User: Which surface of UPF0102 protein TW312, from Tropheryma whipplei, does this antibody Fv cover?

Target: MTHDVSKYALGRIAEDKACNYLSVNGYIVLDRNWYCRFGELDIIARKNGVIVAVEVKGGKRNADYPICNITVKKLSKLTFLLKAWLHENKLNEFCIDLRIDAVSVTFIPELQIRHFVGIL

Starting Fv: VH: QVQLQQSGPRLVRPSQTLSLTCAISGDSVSSPGLWWSWIRQSPSRGLEWLGRTRVGSQITNDYAVSVKSRITVNPDTSRNQFTLQLNSVTPEDTALYYCARSSIAERAFAIWGQGTLVTVSS VL: QSALTQPASVSGSPGQSITISCTGTSSDVGKGLIVSWYQQHPDKAPKVLLYENTKRASGVSSRFSGSKSGNTASLTISGLQAEDQADYHCSSIINGTYTVFGGGTKLTVL

Here is the predicted structure of the unmutated complex.
């Protein structure tokens, strides 16, 4: 229980740091923690006419946080969810460029944010 | 034409709960892509966003840090309205309270209620 | 202590242009500043003028325009008219969720 709460708290802090990073880098954050019966999206943002679902990966230590690619299956699920989000918000997926990104956030010895653009 | 009509008491005693209602006409509280917010205005603090609700696949609420421990915003789909409850009020909660609608597309408050002046005093 | 800072007042004469600034003052509101602007006449609710720094809301006169440079957004009113005398508020959204407002600017038309 305490271990799970600590990991959950790091995940929430990591997501906040990711949002701030995206905003500073010219993204408009449209939605967060969107949920439907098929799954969830961490962050949905827009830049230069592209709508991006951003998967956030939080870790405690910089040295212990390997860069992991999102699997093809996970990427397909995230793409499906992003299209579902578009439909819920009455946005036409055929008129909008879509992208899936990842952001990793680690805290020790210092805050480190890595942004992986277009992890198709 | 979308309209927001506010109601609720104008005088609340310290330590009590401030409760306000925003009735929606010309739209639905459960319309996709919309957020329903409470915003207040006072001479000392200006405009202050308090919180919001969205009715989508699930109900989502977000609250300003300054009031997070005391605030509840509830949508009511059967009455097509949403409410504010602010617990444990003090005279510093005296303000003109507005409800407002925003959308993910514009991300601004395009539709406002008429405002309700609430005084917190003994 | 507001995350957004506006001048308390500005003034101008009919026909002139005036500019109202809105500056992000914290790490949470900085270089990525995205601002909406509202006009508020006495005893009325605010009315949205601009969103996303530069986009005019429906029905808003082209005399109202916006810009952004660094951590400062600006509202410019050209061809100033007596009816423009009002309070003006900027707002931004922190982390996609939390709306903050500037302290407001009182515009006096001389």
């Amino acid at each position: 229980m305490t271990h799970d709460v600590s990991k959950y708290a790091l995940g929430r802090i990591a997501e906040d740091k990711a949002c701030n990073y995206l905003s500073v880098n010219g993204y408009i954050v449209l939605d967060r923690n969107w949920y439907c019966r098929f799954g969830e999206l961490d962050i949905i943002a827009r830049k230069n006419g592209v709508i991006v679902a951003v998967e956030v990966k939080g870790g405690k230590r910089n040295a212990d946080y390997p860069i992991c690619n999102i699997t093809v299956k996970k990427l397909s699920k995230l793409t499906f969810l992003l299209k579902a989000w578009l439909h819920e918000n009455k946005l036409n997926e055929f008129c909008i460029d879509l992208r899936i990104d990842a952001v990793s956030v680690t805290f020790i010895p210092e805050l480190q944010i890595r942004h992986f653009v277009g992890i198709l | 034409q979308v309209q927001l009509q506010q109601s609720g008491p104008r005088l609340v005693r310290p330590s009590q709960t401030l409760s306000l209602t925003c009735a929606i006409s010309g739209d639905s509280v459960s319309s996709p892509g919309l957020w329903w917010s409470w915003i207040r205005q006072s001479p000392s603090r200006g405009l202050e966003w308090l919180g919001r609700t969205r009715v989508g696949s699930q109900i989502t609420n977000d609250y300003a840090v300054s009031v997070k421990s005391r605030i509840t915003v509830n949508p009511d789909t059967s009455r097509n309205q949403f409410t504010l409850q602010l617990n444990s009020v003090t005279p510093e909660d005296t303000a003109l309270y507005y409800c407002a609608r925003s959308s993910i597309a514009e991300r601004a408050f395009a539709i406002w209620g008429q405002g309700t002046l609430v005084t917190v005093s003994s | 202590q507001s995350a957004l800072t506006q001048p308390a007042s500005v003034s101008g004469s009919p026909g002139q242009s005036i500019t109202i600034s809105c500056t992000g003052t914290s790490s949470d509101v900085g270089k990525g500043l995205i601002v909406s602007w509202y006009q508020q006449h006495p005893d009325k609710a605010p009315k949205v003028l601009l969103y996303e720094n530069t986009k005019r809301a429906s029905g808003v006169s082209s005399r109202f325009s916006g810009s952004k440079s660094g951590n400062t957004a600006s509202l410019t009113i050209s061809g100033l008219q007596a009816e423009d005398q009002a309070d003006y508020h900027c707002s931004s959204i922190i982390n996609g969720t939390y709306t903050v407002f500037g302290g407001g600017t009182k515009l006096t038309v001389l």

Expert: It covers a largely β-strand stretch from Ile28 to Cys36, nearby Arg46, and helices around Cys19 and Trp85. Numbering runs sequentially along each chain; H: and L: mark the antibody's heavy and light chains, and target residues have no prefix. All structures and effects on binding here come from computation rather than experiment.

User: What does H:S57H do in CDR-H2?

Expert: The predicted effect is neutral. Histidine keeps the backbone hydrogen bond to Glu88 and adds packing against Cys36, without evident benefit. The starting Fv remains the working design, the reference for each variant until one improves on it.

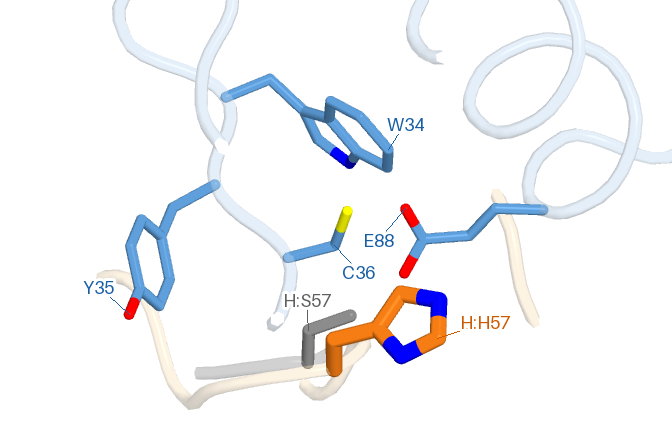
H:S57H is shown near Tyr35, Cys36 and Glu88, with the old side chain gray, the new one orange and target residues blue. These views use one predicted model apiece and draw its polar contacts as dashes; the discussion ignores those that don't recur across predictions.

User: And L:D28Y in CDR-L1?

Expert: Predicted binding is essentially unchanged. Tyrosine, like aspartate, only grazes Asn20, so the ring finds little to rest on.

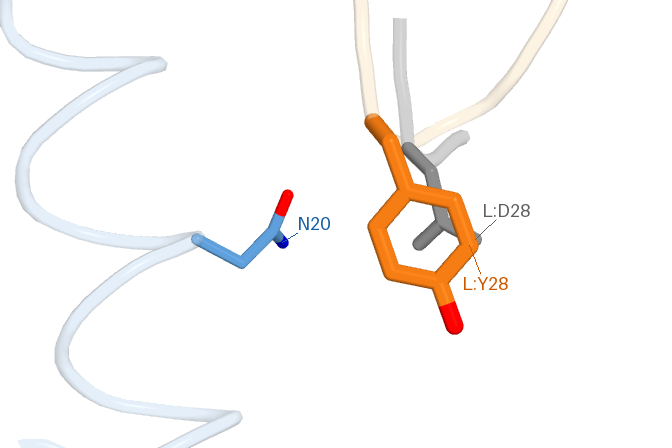
L:D28Y is shown beside Asn20.

User: What about L:N95G in CDR-L3?

Expert: Its predicted effect is negative. Glycine retains the backbone hydrogen bond to Arg32 but loses asparagine's packing against Cys19 and its hydrogen bond to the Asn20 backbone. Contacts elsewhere with Ile28 and Trp85 also disappear, so the cost may not be purely local.

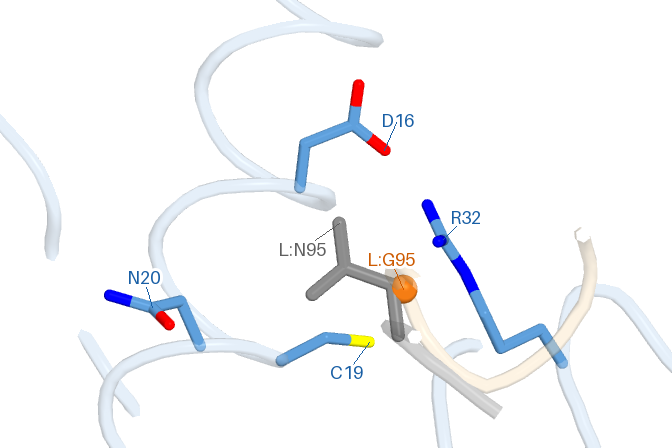
L:N95G appears with Asp16, Cys19, Asn20 and Arg32.

User: How does H:I104F fare in CDR-H3?

Expert: This substitution has a negative predicted effect. Isoleucine lies against Leu30 and Trp85; phenylalanine touches both and reaches Leu91, while L:Ile34 loses contact with Ile28. The larger ring may disturb the fit despite suiting a hydrophobic patch chemically.

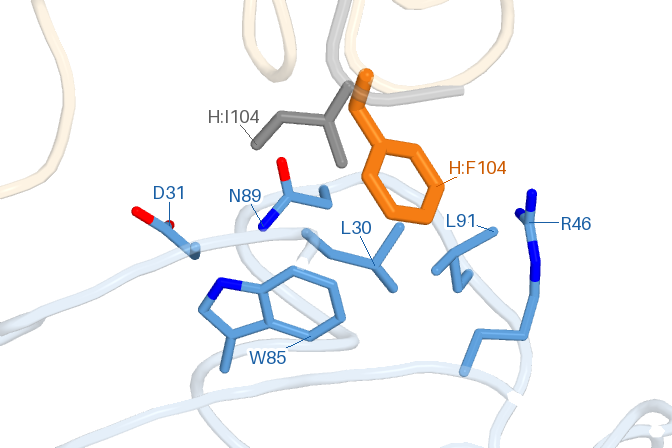
H:I104F is drawn among Leu30, Trp85 and Leu91.

User: What happens with L:D28E?

Expert: The predicted effect is negligible. Glutamate keeps the charge and adds length, yet still only brushes Asn20.

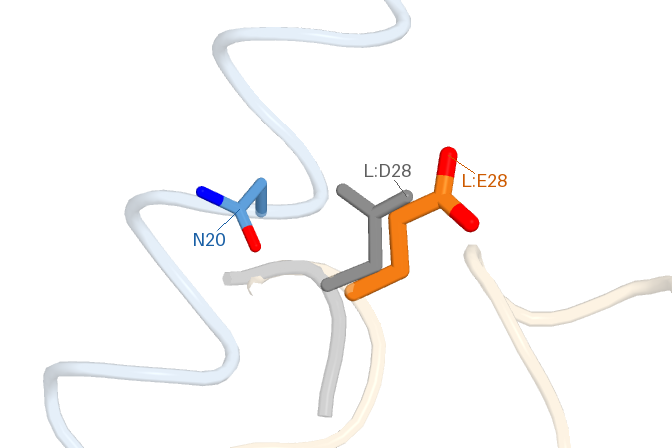
L:D28E is drawn next to Asn20.

User: And H:I104S?

Expert: It is neutral in the prediction. Serine gives up Leu30 and Trp85 but sits against Asp31 and hydrogen-bonds to it. A polar contact may compensate for hydrophobic ones, although several other contacts shift too. H:Ile104 stays.

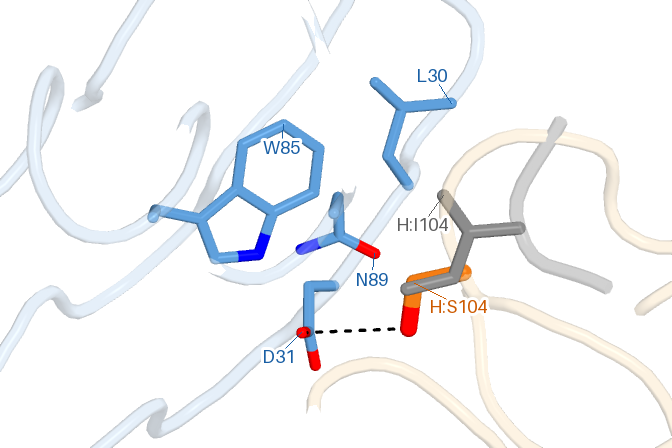
H:I104S appears with Leu30, Asp31 and Trp85.

User: What does L:N95D do?

Expert: The predicted effect is negative. Aspartate preserves the Cys19 and Arg32 contacts, but lacks the amide that donates a hydrogen bond to the Asn20 backbone. It also brings negative charge close to Asp16, which probably repels it.

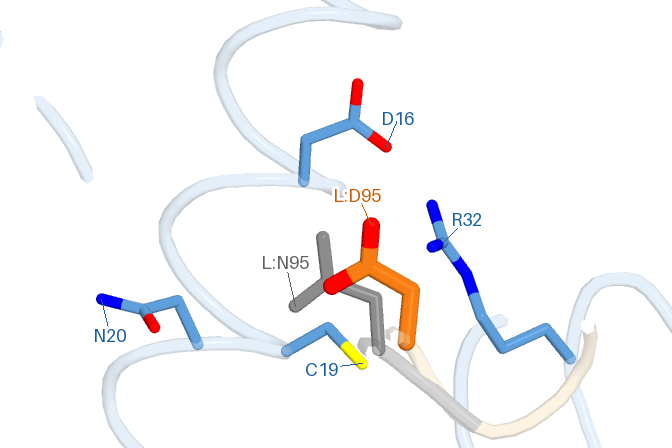
L:N95D is shown with Asp16, Cys19, Asn20 and Arg32.

User: And L:N95L?

Expert: The predicted effect is slightly positive, and this variant becomes the working design. Leucine also forfeits the Asn20 bond, but rests against both Asp16 and Cys19 and keeps the backbone bond to Arg32. An uncharged side chain of this size seems to fit the helix a little better.

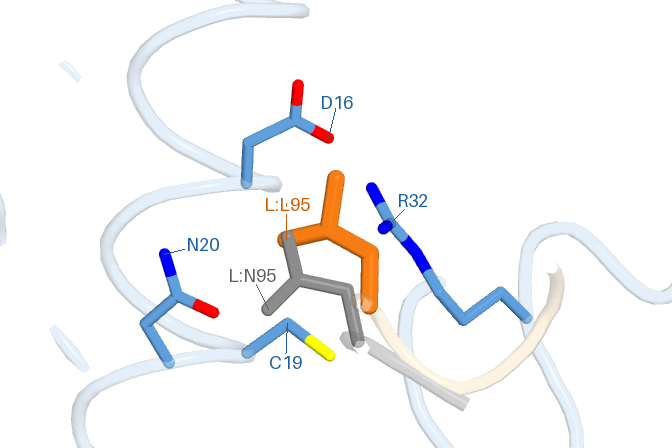
L:N95L is drawn with Asp16, Cys19, Asn20 and Arg32.

User: How about L:E52Y in CDR-L2?

Expert: Here the predicted effect is negative. Tyrosine still touches Ile28, and replaces glutamate's salt bridge to Arg46 with packing and a hydrogen bond. That suggests the charge pairing matters, though heavy-chain contacts also rearrange.

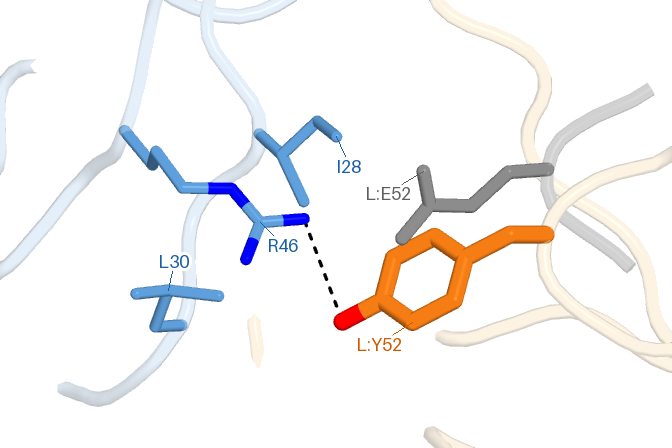
L:E52Y appears beside Ile28, Leu30 and Arg46.

User: What comes of L:T97R in CDR-L3?

Expert: A positive predicted effect brings it into the working design. Threonine hardly reaches Arg32, whereas arginine lies against it and hydrogen-bonds to Asn33. The longer side chain's contacts apparently outweigh the proximity of two positive charges.

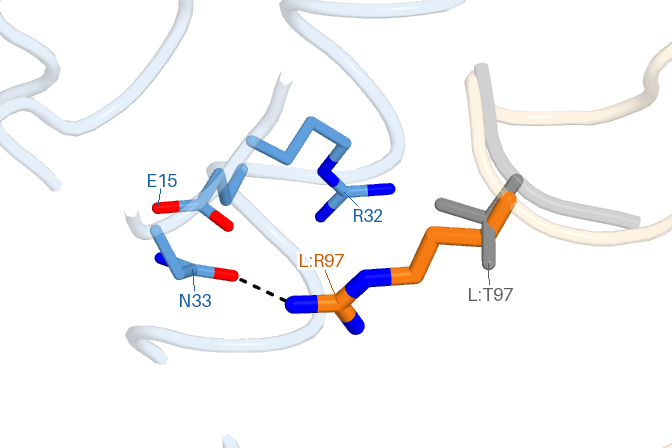
L:T97R is shown with Glu15, Arg32 and Asn33.

User: And H:A105L in CDR-H3?

Expert: Its predicted effect is positive, and it is carried forward. Alanine only skims Arg46; leucine reaches Leu91, while neighbouring H:Ile104 gains contact with Asp31. Covering more hydrophobic surface is the likely benefit.

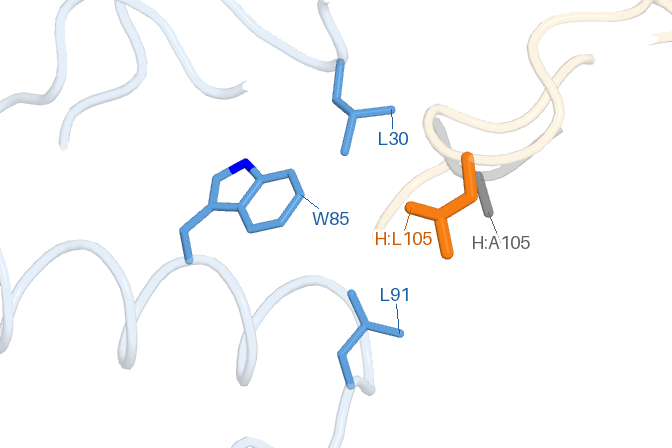
H:A105L is drawn among Leu30, Trp85 and Leu91.

User: What does H:S57V change?

Expert: Predicted binding stays about level, so serine remains. In the working design, serine touches Cys36 and hydrogen-bonds to Glu88 through both backbone and side chain. Valine keeps only the Cys36 contact, suggesting those bonds contribute little overall.

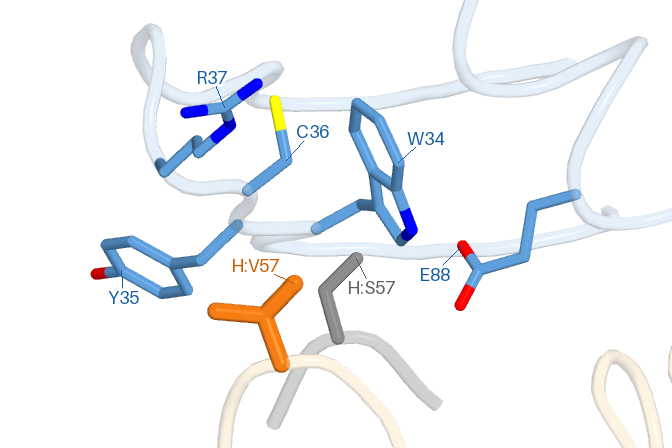
H:S57V appears near Tyr35, Cys36 and Glu88.

User: How does H:G33N fare in CDR-H1?

Expert: The predicted effect is neutral, and glycine stays. Asparagine settles against Asn89, which glycine scarcely touches. Meanwhile H:Ser57 trades its Glu88 bonds for contacts with Tyr35, and H:Pro32 leaves Lys90, so gains and losses may cancel.

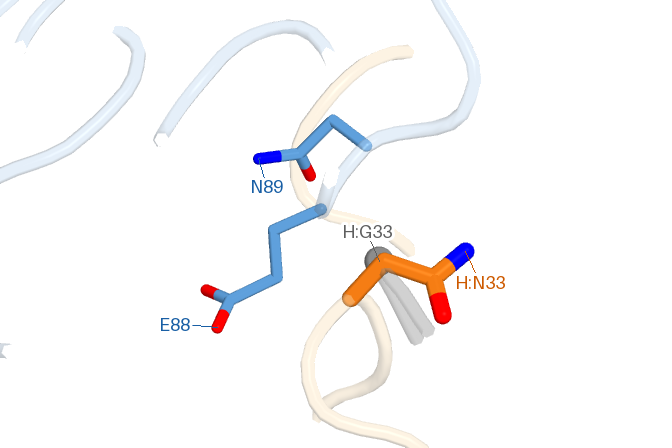
H:G33N is shown beside Glu88 and Asn89.

User: And next door, H:P32G?

Expert: The working design takes this substitution, whose predicted effect is slightly positive. Proline rests against Lys90, while glycine only grazes Glu88, Asn89 and Lys90. The contacts do not explain the gain.

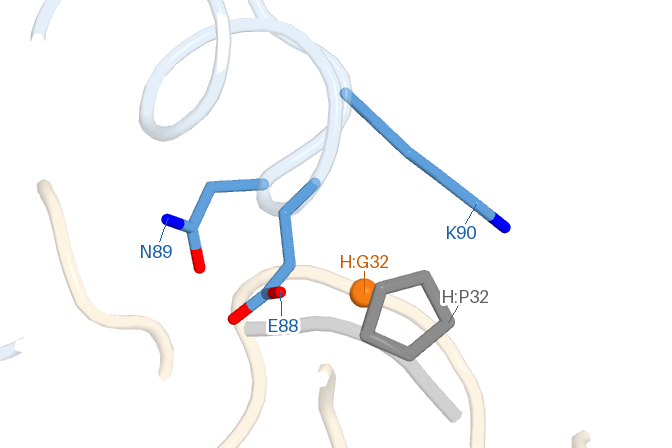
H:P32G is drawn with Glu88, Asn89 and Lys90.

User: What about L:L95G?

Expert: The predicted effect is neutral, and leucine is retained. Glycine keeps the backbone bond to Arg32 but loses the Asp16 packing. Elsewhere, H:Arg107 gains a hydrogen bond to the Val29 backbone and L:Glu52 loses its salt bridge. Since glycine is unfavorable in the starting Fv, its cost seems to depend on the surrounding design.

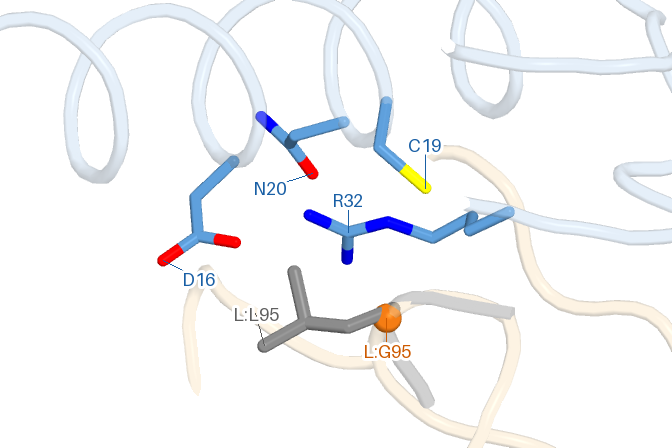
L:L95G appears with Asp16, Cys19, Asn20 and Arg32.

User: What does H:R54N do in CDR-H2?

Expert: It has a negative predicted effect. Arginine forms a salt bridge with Asp31, whereas the shorter, uncharged asparagine merely brushes Glu88. Losing that charge pair is the likely cause.

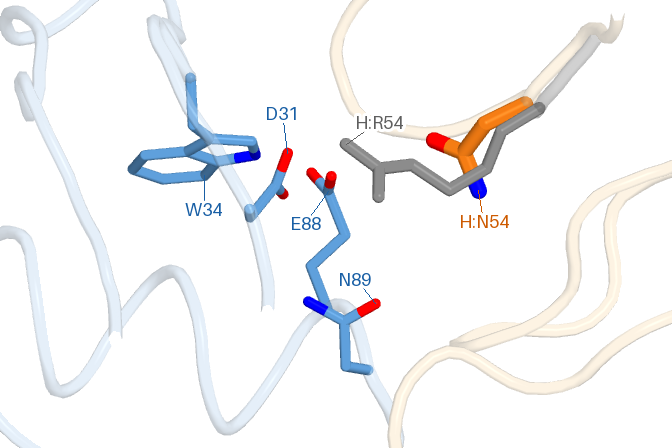
H:R54N is shown near Asp31, Trp34 and Glu88.

User: And L:L95W?

Expert: The predicted effect is negative. Tryptophan holds the backbone bond to Arg32 but loses leucine's contact with Asp16. Glycine loses it too without penalty in this same design, so the ring's bulk is a more plausible cause.

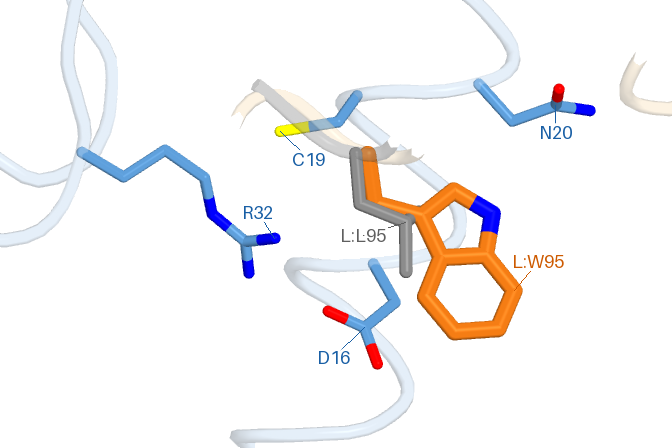
L:L95W is drawn with Asp16, Cys19, Asn20 and Arg32.

User: Which design ranks highest overall?

Expert: The one combining L:N95L, L:T97R, H:A105L and H:P32G. Its predicted binding is far better than the starting Fv's, and its interface is modelled with confidence.

Final Fv: VH: QVQLQQSGPRLVRPSQTLSLTCAISGDSVSSGGLWWSWIRQSPSRGLEWLGRTRVGSQITNDYAVSVKSRITVNPDTSRNQFTLQLNSVTPEDTALYYCARSSILERAFAIWGQGTLVTVSS VL: QSALTQPASVSGSPGQSITISCTGTSSDVGKGLIVSWYQQHPDKAPKVLLYENTKRASGVSSRFSGSKSGNTASLTISGLQAEDQADYHCSSIILGRYTVFGGGTKLTVL

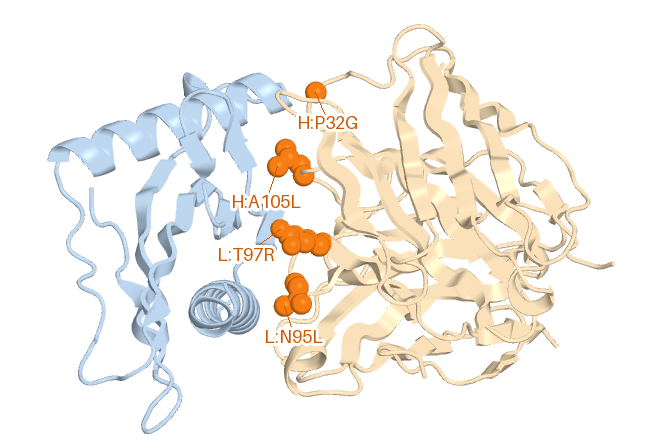
The whole final complex shows the target in pale blue and the binder in pale orange, with side chains that differ from the start as orange spheres.

User: What does this target want from a binder?

Expert: The predictions favor hydrophobic packing flanked by charge pairs. H:Leu105 covers Leu30 and Leu91, beside H:Ile104 on Leu30 and Trp85, although serine is tolerated in place of that isoleucine. H:Arg54 supplies a positive partner for Asp31, and L:Glu52 a negative one for Arg46. In CDR-L3, they favor the long reach of L:Arg97 toward Arg32 and Asn33 and, slightly, the medium-sized, uncharged L:Leu95 beside Asp16. H:Gly32 has a small edge over proline, while the substitutions at L:Asp28, H:Gly33 and H:Ser57 make little difference.

They disfavor trading either salt bridge for the uncharged residues tried, placing an acid beside Asp16, and putting bulky aromatic rings at H:104 or L:95.